# Editing a minibinder against a nuclear transport factor 2 family protein

The starting design was a helical minibinder of 66 residues, set against a nuclear transport factor 2 family protein from unclassified Chloroflexota.

Target sequence: MADNRTIVEQYLLAMSKNDIEAQERLLSDDFVEEYPQSGERIRGKDNRRGIIENYPGGTPQEASESGPSPKPPVITGAGDRFTATGQIKYPNGETWHAISLIEIRDGKINKLTSYFAAPFEAPAWRAPYVEKAAAGAQAR

Starting binder sequence: QSLLELIGDNEFIASKVAMQQYKEAKKRGDKELAIRLFSIFMALANGQSPERYEKALEELKEILRQ

A model of the two together, with the target as the first chain:
């Protein structure tokens, strides 16, 4: 049916729309998501839905008011393994960075490995060796 | 129970309190406070470092005392 890259694109679109049902249709029944930064593992769609529905400060409507990413996600990879990178601009003016490693089996996403990172000021010791990227230019 | 007492008893409630305060500030048009409160919410809800978390928690408490 749809190739694996199309499945990744459909998943990211459903994410951007806060469409939980569409997201779940693309996940396998044995789906697992890992958050390496915290060491957490989310087993199954029901637990994933629980996190989304109980996100501090919100109903699903509140989450959708985070708005779409200012740039489309960048997708790389082939076969059954992909990486999606994206940015989320929040109402406080901060841009956070999201990276997901996406594994597909039998036409469904069976594993995500996800990183979610706050912006922070560049440390001064690196200043002689770096340039600051312009807002919105880092995607190249 | 006061919001300060609730926060002292449960870190999870602090992020919810920050979001509730954000919504109220936004609703009454207090844009500067709304931006502060959203930043506090993000630091409390999404865990990045102990320093970021503690700073956000103290700033929330300061807002609630006023």
């Amino acid at each position: 049916m749809a190739d694996n890259r199309t499945i990744v694109e459909q998943y990211l679109l459903a994410m951007s729309k806060n469409d939980i049902e569409a997201q779940e249709r693309l996940l396998s029944d044995d789906f697992v998501e890992e958050y390496p930064q915290s060491g957490e593992r989310i087993r199954g769609k029901d637990n994933r839905r629980g996190i989304i529905e109980n996100y501090p400060g919100g109903t699903p409507q509140e989450a959708s008011e985070s708005g779409p990413s200012p740039k489309p996600p960048v997708i790389t990879g082939a076969g059954d393994r992909f990486t999606a990178t994206g940015q989320i601009k929040y109402p406080n003016g901060e841009t956070w960075h999201a990276i997901s490693l996406i594994e597909i089996r039998d036409g469904k996403i069976n594993k995500l490995t996800s990183y979610f990172a706050a912006p922070f000021e560049a440390p001064a010791w690196r200043a002689p060796y770096v340039e600051k990227a312009a807002a919105g230019a880092q995607a190249r | 129970q006061s919001l300060l007492e609730l926060i002292g008893d449960n870190e999870f409630i602090a992020s919810k309190v920050a979001m509730q305060q954000y919504k109220e500030a936004k609703k009454r048009g207090d844009k500067e406070l709304a931006i502060r409160l959203f930043s506090i919410f993000m630091a409390l809800a999404n865990g990045q470092s102990p320093e970021r978390y503690e700073k956000a928690l103290e700033e929330l408490k300061e807002i609630l005392r006023q």

All structures and binding effects described here came from computational prediction, not laboratory measurement.

The binder's helix 2 lay along a target loop, with S15 and K16 against target P56 and M19 against target G57. From helix 3, F41 met target Y55 and P56, while F38, M42 and N46 together covered target Y90, P91, N92, W96 and F116. S39 and N46 hydrogen-bonded to target N92 and Y55, respectively, and Q48, in the following loop, bonded to the backbone of target F116 and A118. K26 and R52 formed salt bridges with target E65 and E94.

Each candidate was made from the best design so far, called the reference, and compared with it. All edits were to the binder.

## S15D/M19Q/F38Y/F41I

Under S15D/M19Q/F38Y/F41I, predicted affinity fell sharply. The candidate could not be placed reliably on the target, so its contacts were unknown. It put a charge beside target P56, made positions 19 and 38 more polar and removed the ring at 41. Any of these could have disturbed a largely nonpolar contact surface. The starting design remained the reference.

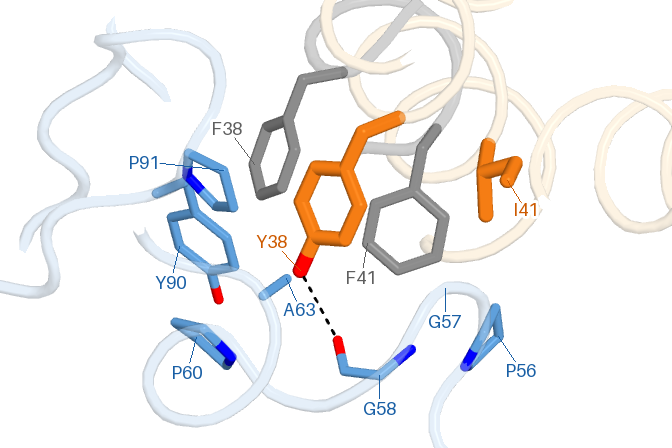
F38Y and F41I near target P56, G57, Y90 and P91, with old side chains gray, new ones orange and target residues blue. Throughout, dashed lines are the polar contacts of just the one model drawn; the description keeps to bonds found in a majority of the models.

## Q48F

The consequence of Q48F was weaker predicted binding. Phenylalanine still touched target W96, but its side chain could not replace glutamine's hydrogen bonds to the target backbone. N46 also lost contact with target W96 and F116, and the R52 salt bridge disappeared. This loop position seemed to need more than hydrophobic bulk, and Q48 stayed.

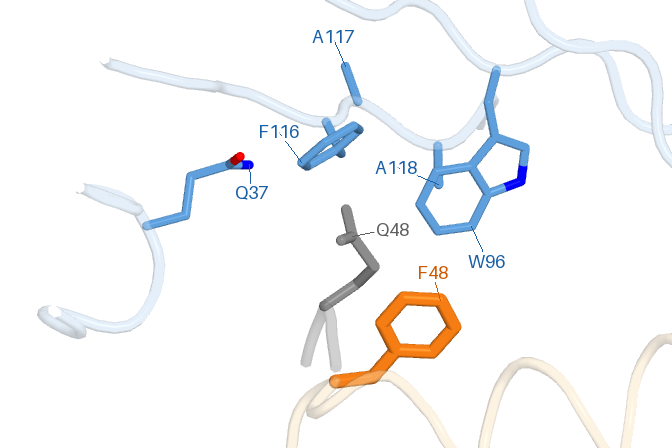
Q48F beside target W96, F116, A117 and A118.

## S15A/M19F/N46H

All told, S15A/M19F/N46H was predicted to bind more strongly. A15 and F19 kept the contacts with target P56 and G57. H46 preserved the hydrogen bond to target Y55 and the contacts with W96 and F116, and now also rested against Y55, although Q48 lost its bond to target A118.

Histidine offers both a polar group and a flat ring, which plausibly suited this aromatic patch, but no edit was tested alone. All three entered the new reference.

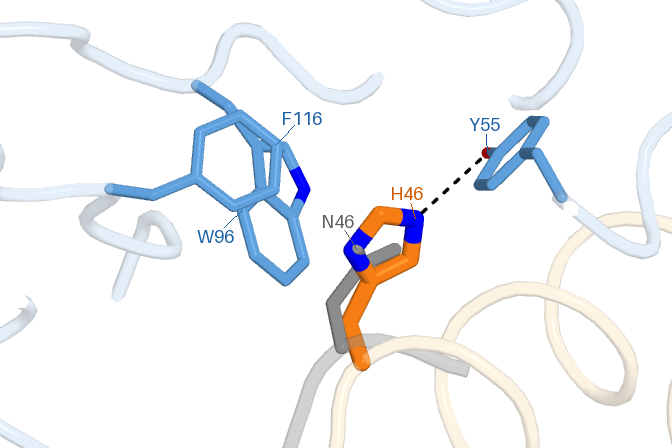
N46H among target Y55, W96 and F116.

## L6K

Binding after L6K was predicted to be about the same. Neither leucine nor lysine at this helix 1 position made lasting contact with the target, which probably explained the indifference. The reference was unchanged.

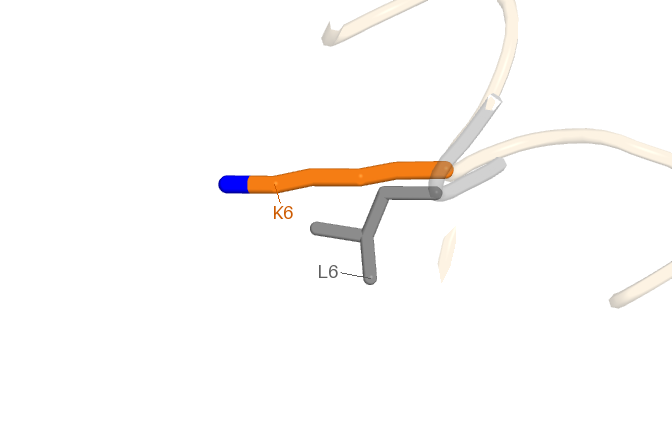
L6K, with no target residue close enough to draw.

## A15R/K16T/A45S/Q48K

Against the target, A15R/K16T/A45S/Q48K was predicted to perform far worse than the reference, and it yielded no dependable binding arrangement. The binder's A15, K16 and, marginally, A45 had all bordered target P56, while Q48 had met target W96 and A118. A long, charged arginine may have crowded the proline, though the other edits could equally have contributed. None was kept.

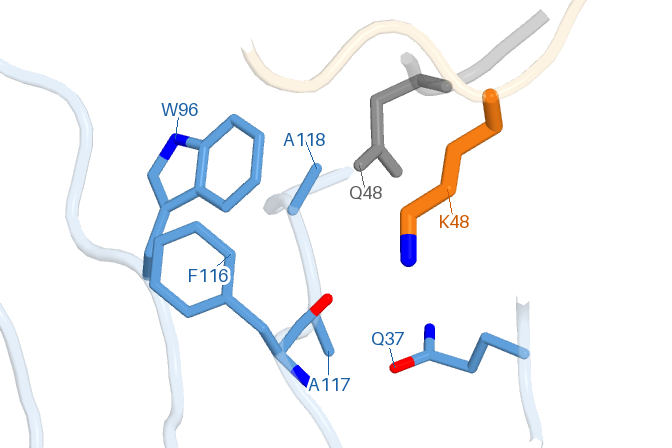
Q48K, with the variant overlaid on the earlier design's pose, near target W96, F116 and A118.

## K16Q/F41Y/Q48Y

The K16Q/F41Y/Q48Y variant engaged the target far less strongly in the model and was discarded. Q16 still touched target P56. Y41 gained a hydrogen bond to that proline's backbone and a contact with target A63, but left Y55 and G57. Y48 retained only target W96.

The binder shifted, and H46 came away from target W96 and F116. One new hydrogen bond apparently could not pay for the lost aromatic contacts.

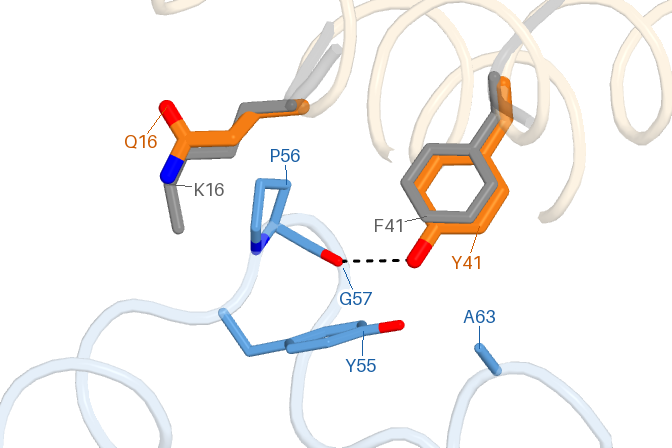
F41Y and K16Q around target Y55, P56, G57 and A63.

## K16F/K23H/M42F

Under K16F/K23H/M42F, computed affinity dropped steeply, and the binder's position became uncertain. In the reference, K16 touched target P56, K23 paired with target E62, and M42 lay against target Y90 and W96. Shorter, mostly neutral histidine was a poor prospect for that salt bridge, and rigid phenylalanine may not have fitted where flexible methionine did. The reference stood.

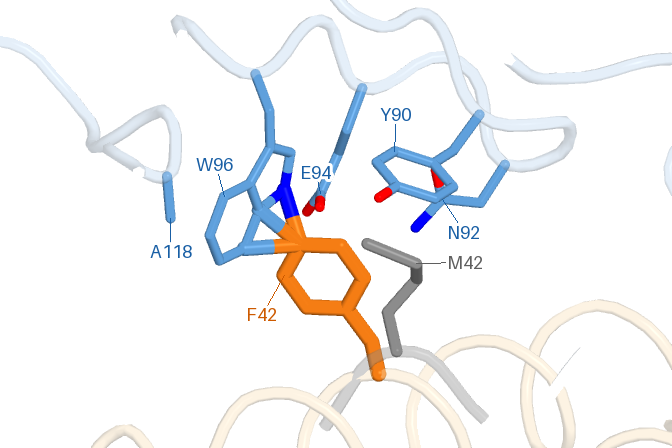
M42F near target Y90, N92 and W96.

## A15E/F19N/K23R/F41I

With A15E/F19N/K23R/F41I, the predicted result was much poorer binding. N19 hydrogen-bonded to the backbone of target G57, but E15 only grazed target P56, R23 lacked the salt bridge to target E62, and I41 no longer reached target Y55. K16 and H46 lost target P56 and F116, respectively.

Gains at the binder's Y22, A45 and Q48 did not compensate. Giving up two rings and an ion pair probably cost too much, and the edits were dropped.

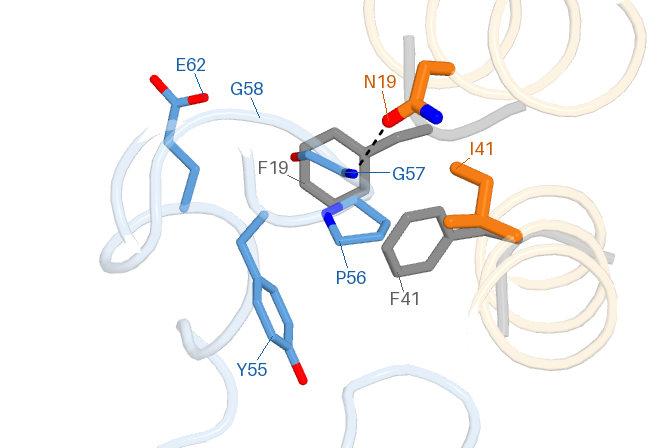
F19N and F41I along target Y55, P56, G57 and E62.

## F12Y

Overall, F12Y was predicted to bind more strongly. This helix 2 ring stayed against target P56 and gained a hydrogen bond to the backbone of target N54. Since tyrosine differs from phenylalanine only by a hydroxyl, that bond was the likely source of the benefit: a polar contact was added while the existing one survived. This candidate became the reference.

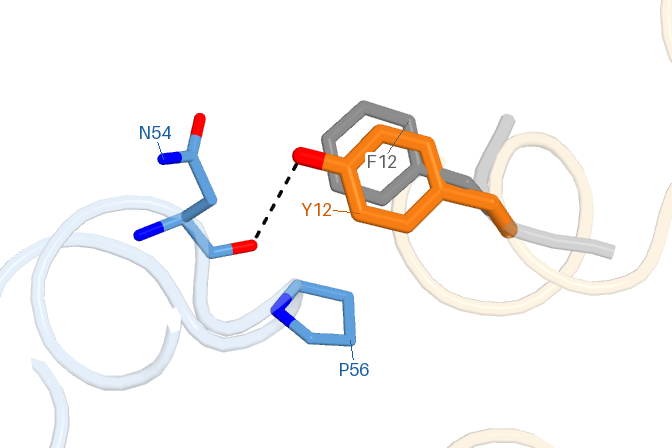
F12Y beside target N54 and P56.

## A15E/F19M/R52F

Predicted binding after A15E/F19M/R52F was greatly reduced, with no trustworthy placement of the binder. The edits put a carboxylate beside target P56, removed the ring over target G57 and replaced an arginine that only brushed target E94, W96 and A118. A second poor showing with E15 suggested that charge was unwelcome there, without proving it. The reference was retained.

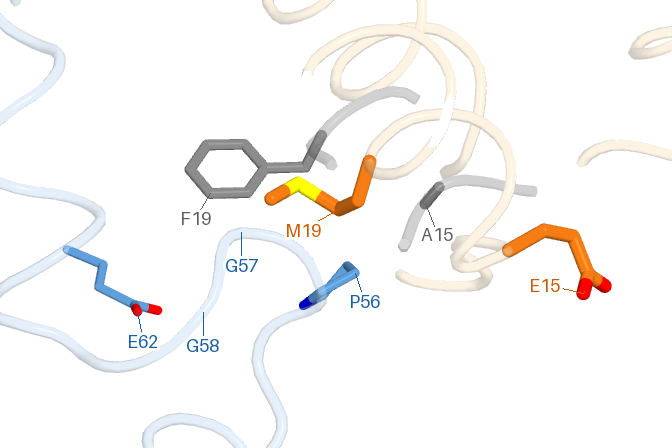
F19M and A15E, with the variant overlaid on the earlier design's pose, near target P56, G57 and E62.

## K16R/F19W/Y22L

The K16R/F19W/Y22L form performed far worse than the reference in the prediction and was set aside. R16 and W19 kept their contacts with target P56 and G57, but L22 lost tyrosine's contact with target S66. The K23 salt bridge to target E62 also vanished, and both M42 and H46 left target F116. Edits confined to helix 2 thus seemed able to loosen helix 3 as well.

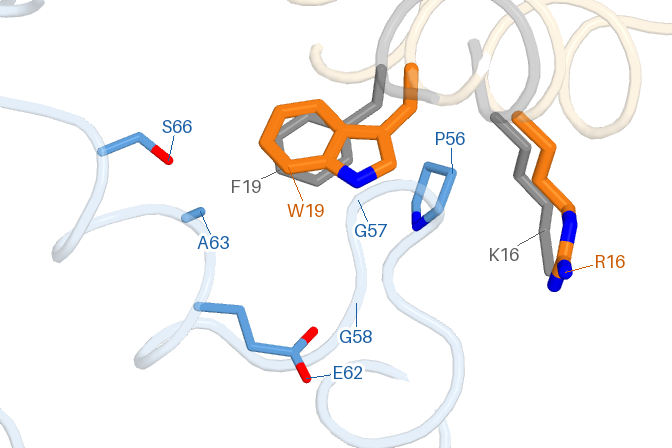
F19W and K16R near target P56, G57, E62 and S66.

## Y12I

The Y12I variant was modelled as engaging the target less strongly than the reference did. Isoleucine held neither the hydrogen bond to target N54 nor the contact with target P56. Hydrophobicity alone appeared insufficient: the position probably needed a ring's reach, ideally with a hydroxyl at its tip. Y12 stayed.

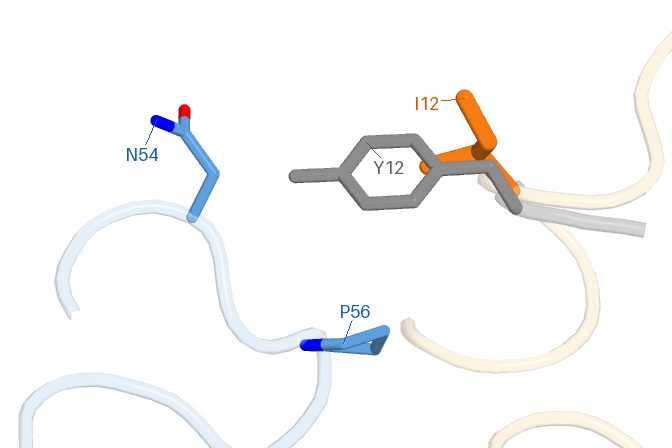
Y12I near target N54 and P56.

## A15V/Y22F/Q48S

Under A15V/Y22F/Q48S, predicted affinity went down. V15 still met target P56, F22 touched target P91 instead of S66, and K26 gained a salt bridge with target E65. S48, however, made no lasting contact where glutamine had reached target W96 and A118. Serine was plausibly too short, although its effect was not isolated. The reference held.

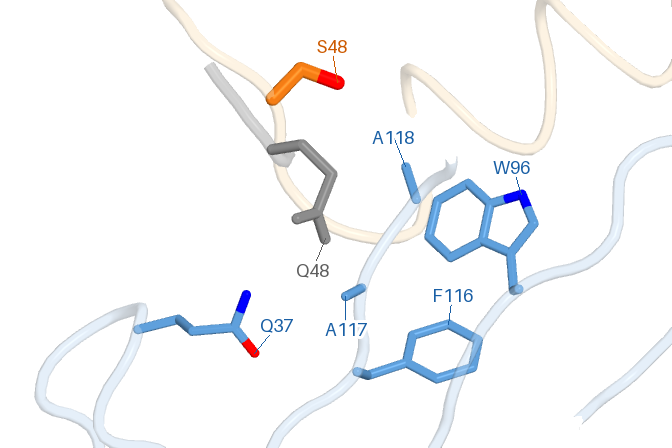
Q48S near target W96, F116 and A118.

## A15W/K16R/F19M/M42V

For A15W/K16R/F19M/M42V, the prediction was far weaker binding, without a credible bound structure to inspect. Tryptophan may have been too large beside target P56, and short, branched valine may have failed to span target Y90, W96 and F116 as methionine had. The contributions could not be separated, and nothing was carried forward.

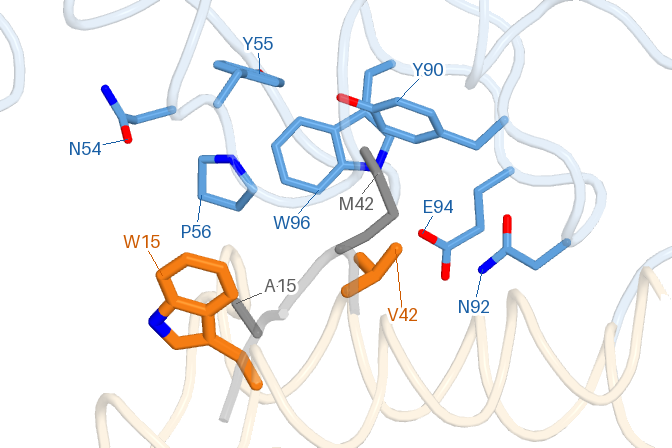
M42V and A15W near target Y55, P56, Y90 and W96.

## F19W

All told, F19W was predicted to bind about as well as the reference. Tryptophan kept the contact with target G57 and added a hydrogen bond to its backbone, for no clear gain. Glycine leaves the backbone exposed, and either ring seemed able to cover it. This also suggested that W19 alone had not caused the decline of K16R/F19W/Y22L. F19 remained.

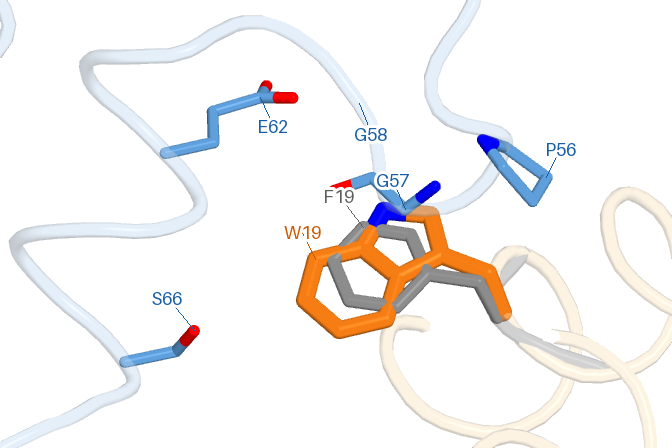
F19W beside target G57, G58, E62 and S66.

## L6K/N10D/K31E/Y53R

Predicted binding after L6K/N10D/K31E/Y53R was improved. These positions lay in helix 1, the following loop, helix 3 and helix 4, and none made sustained contact with the target before or after. M42 even lost target F116, so the contacts did not explain the gain. Altered surface charge or helix stability might have mattered. L6K had been neutral alone, but all four edits were carried forward together.

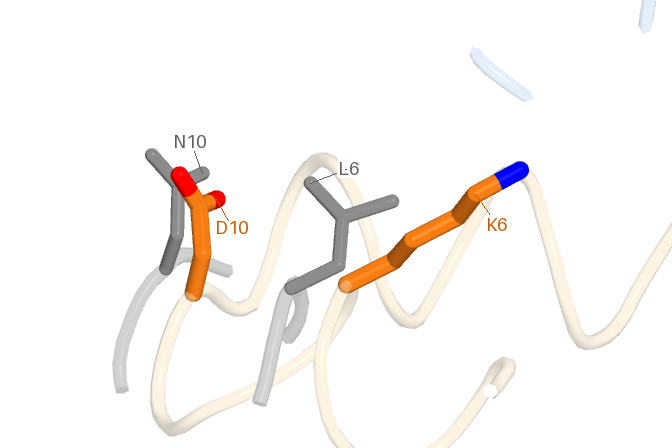
L6K and N10D, with no target residue near enough to show.

## The resulting design

The best design overall combined S15A/M19F/N46H, F12Y and L6K/N10D/K31E/Y53R. It was predicted to bind far better than the start, with a confidently modelled interface.

Final binder sequence: QSLLEKIGDDEYIAAKVAFQQYKEAKKRGDEELAIRLFSIFMALAHGQSPERREKALEELKEILRQ

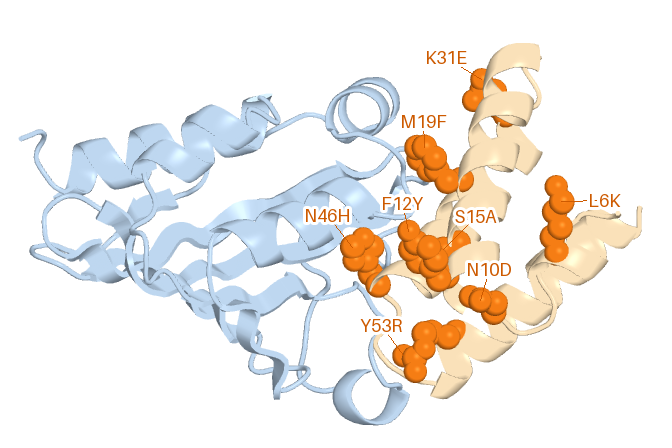
The whole final complex, with the target pale blue, the binder pale orange and side chains that differ from the start as orange spheres.

## What the predictions favored

Around target N54 to G57, the predictions favored tyrosine at binder position 12, offering both a ring and a backbone hydrogen bond. They were consistent with a small residue at 15, lysine at 16, either phenylalanine or tryptophan at 19, and phenylalanine at 41. Nearby, the binder's K23 paired with target E62.

Against target Y90 to N92, the best design kept Y22, I35, F38 and the hydrogen-bonding S39. Flexible M42 met target Y90 and W96, H46 combined ring contacts with a hydrogen bond to target Y55, and Q48 supplied an amide for the backbone of target F116.

Single edits argued against isoleucine at 12 and phenylalanine at 48. Charge or bulk at 15 and replacements at 16, 41 or 42 were also disfavored, though only in combinations. Above all, the predictions favored keeping the contacts around target P56 and the aromatic patch intact, since a new hydrogen bond did not rescue candidates that gave them up.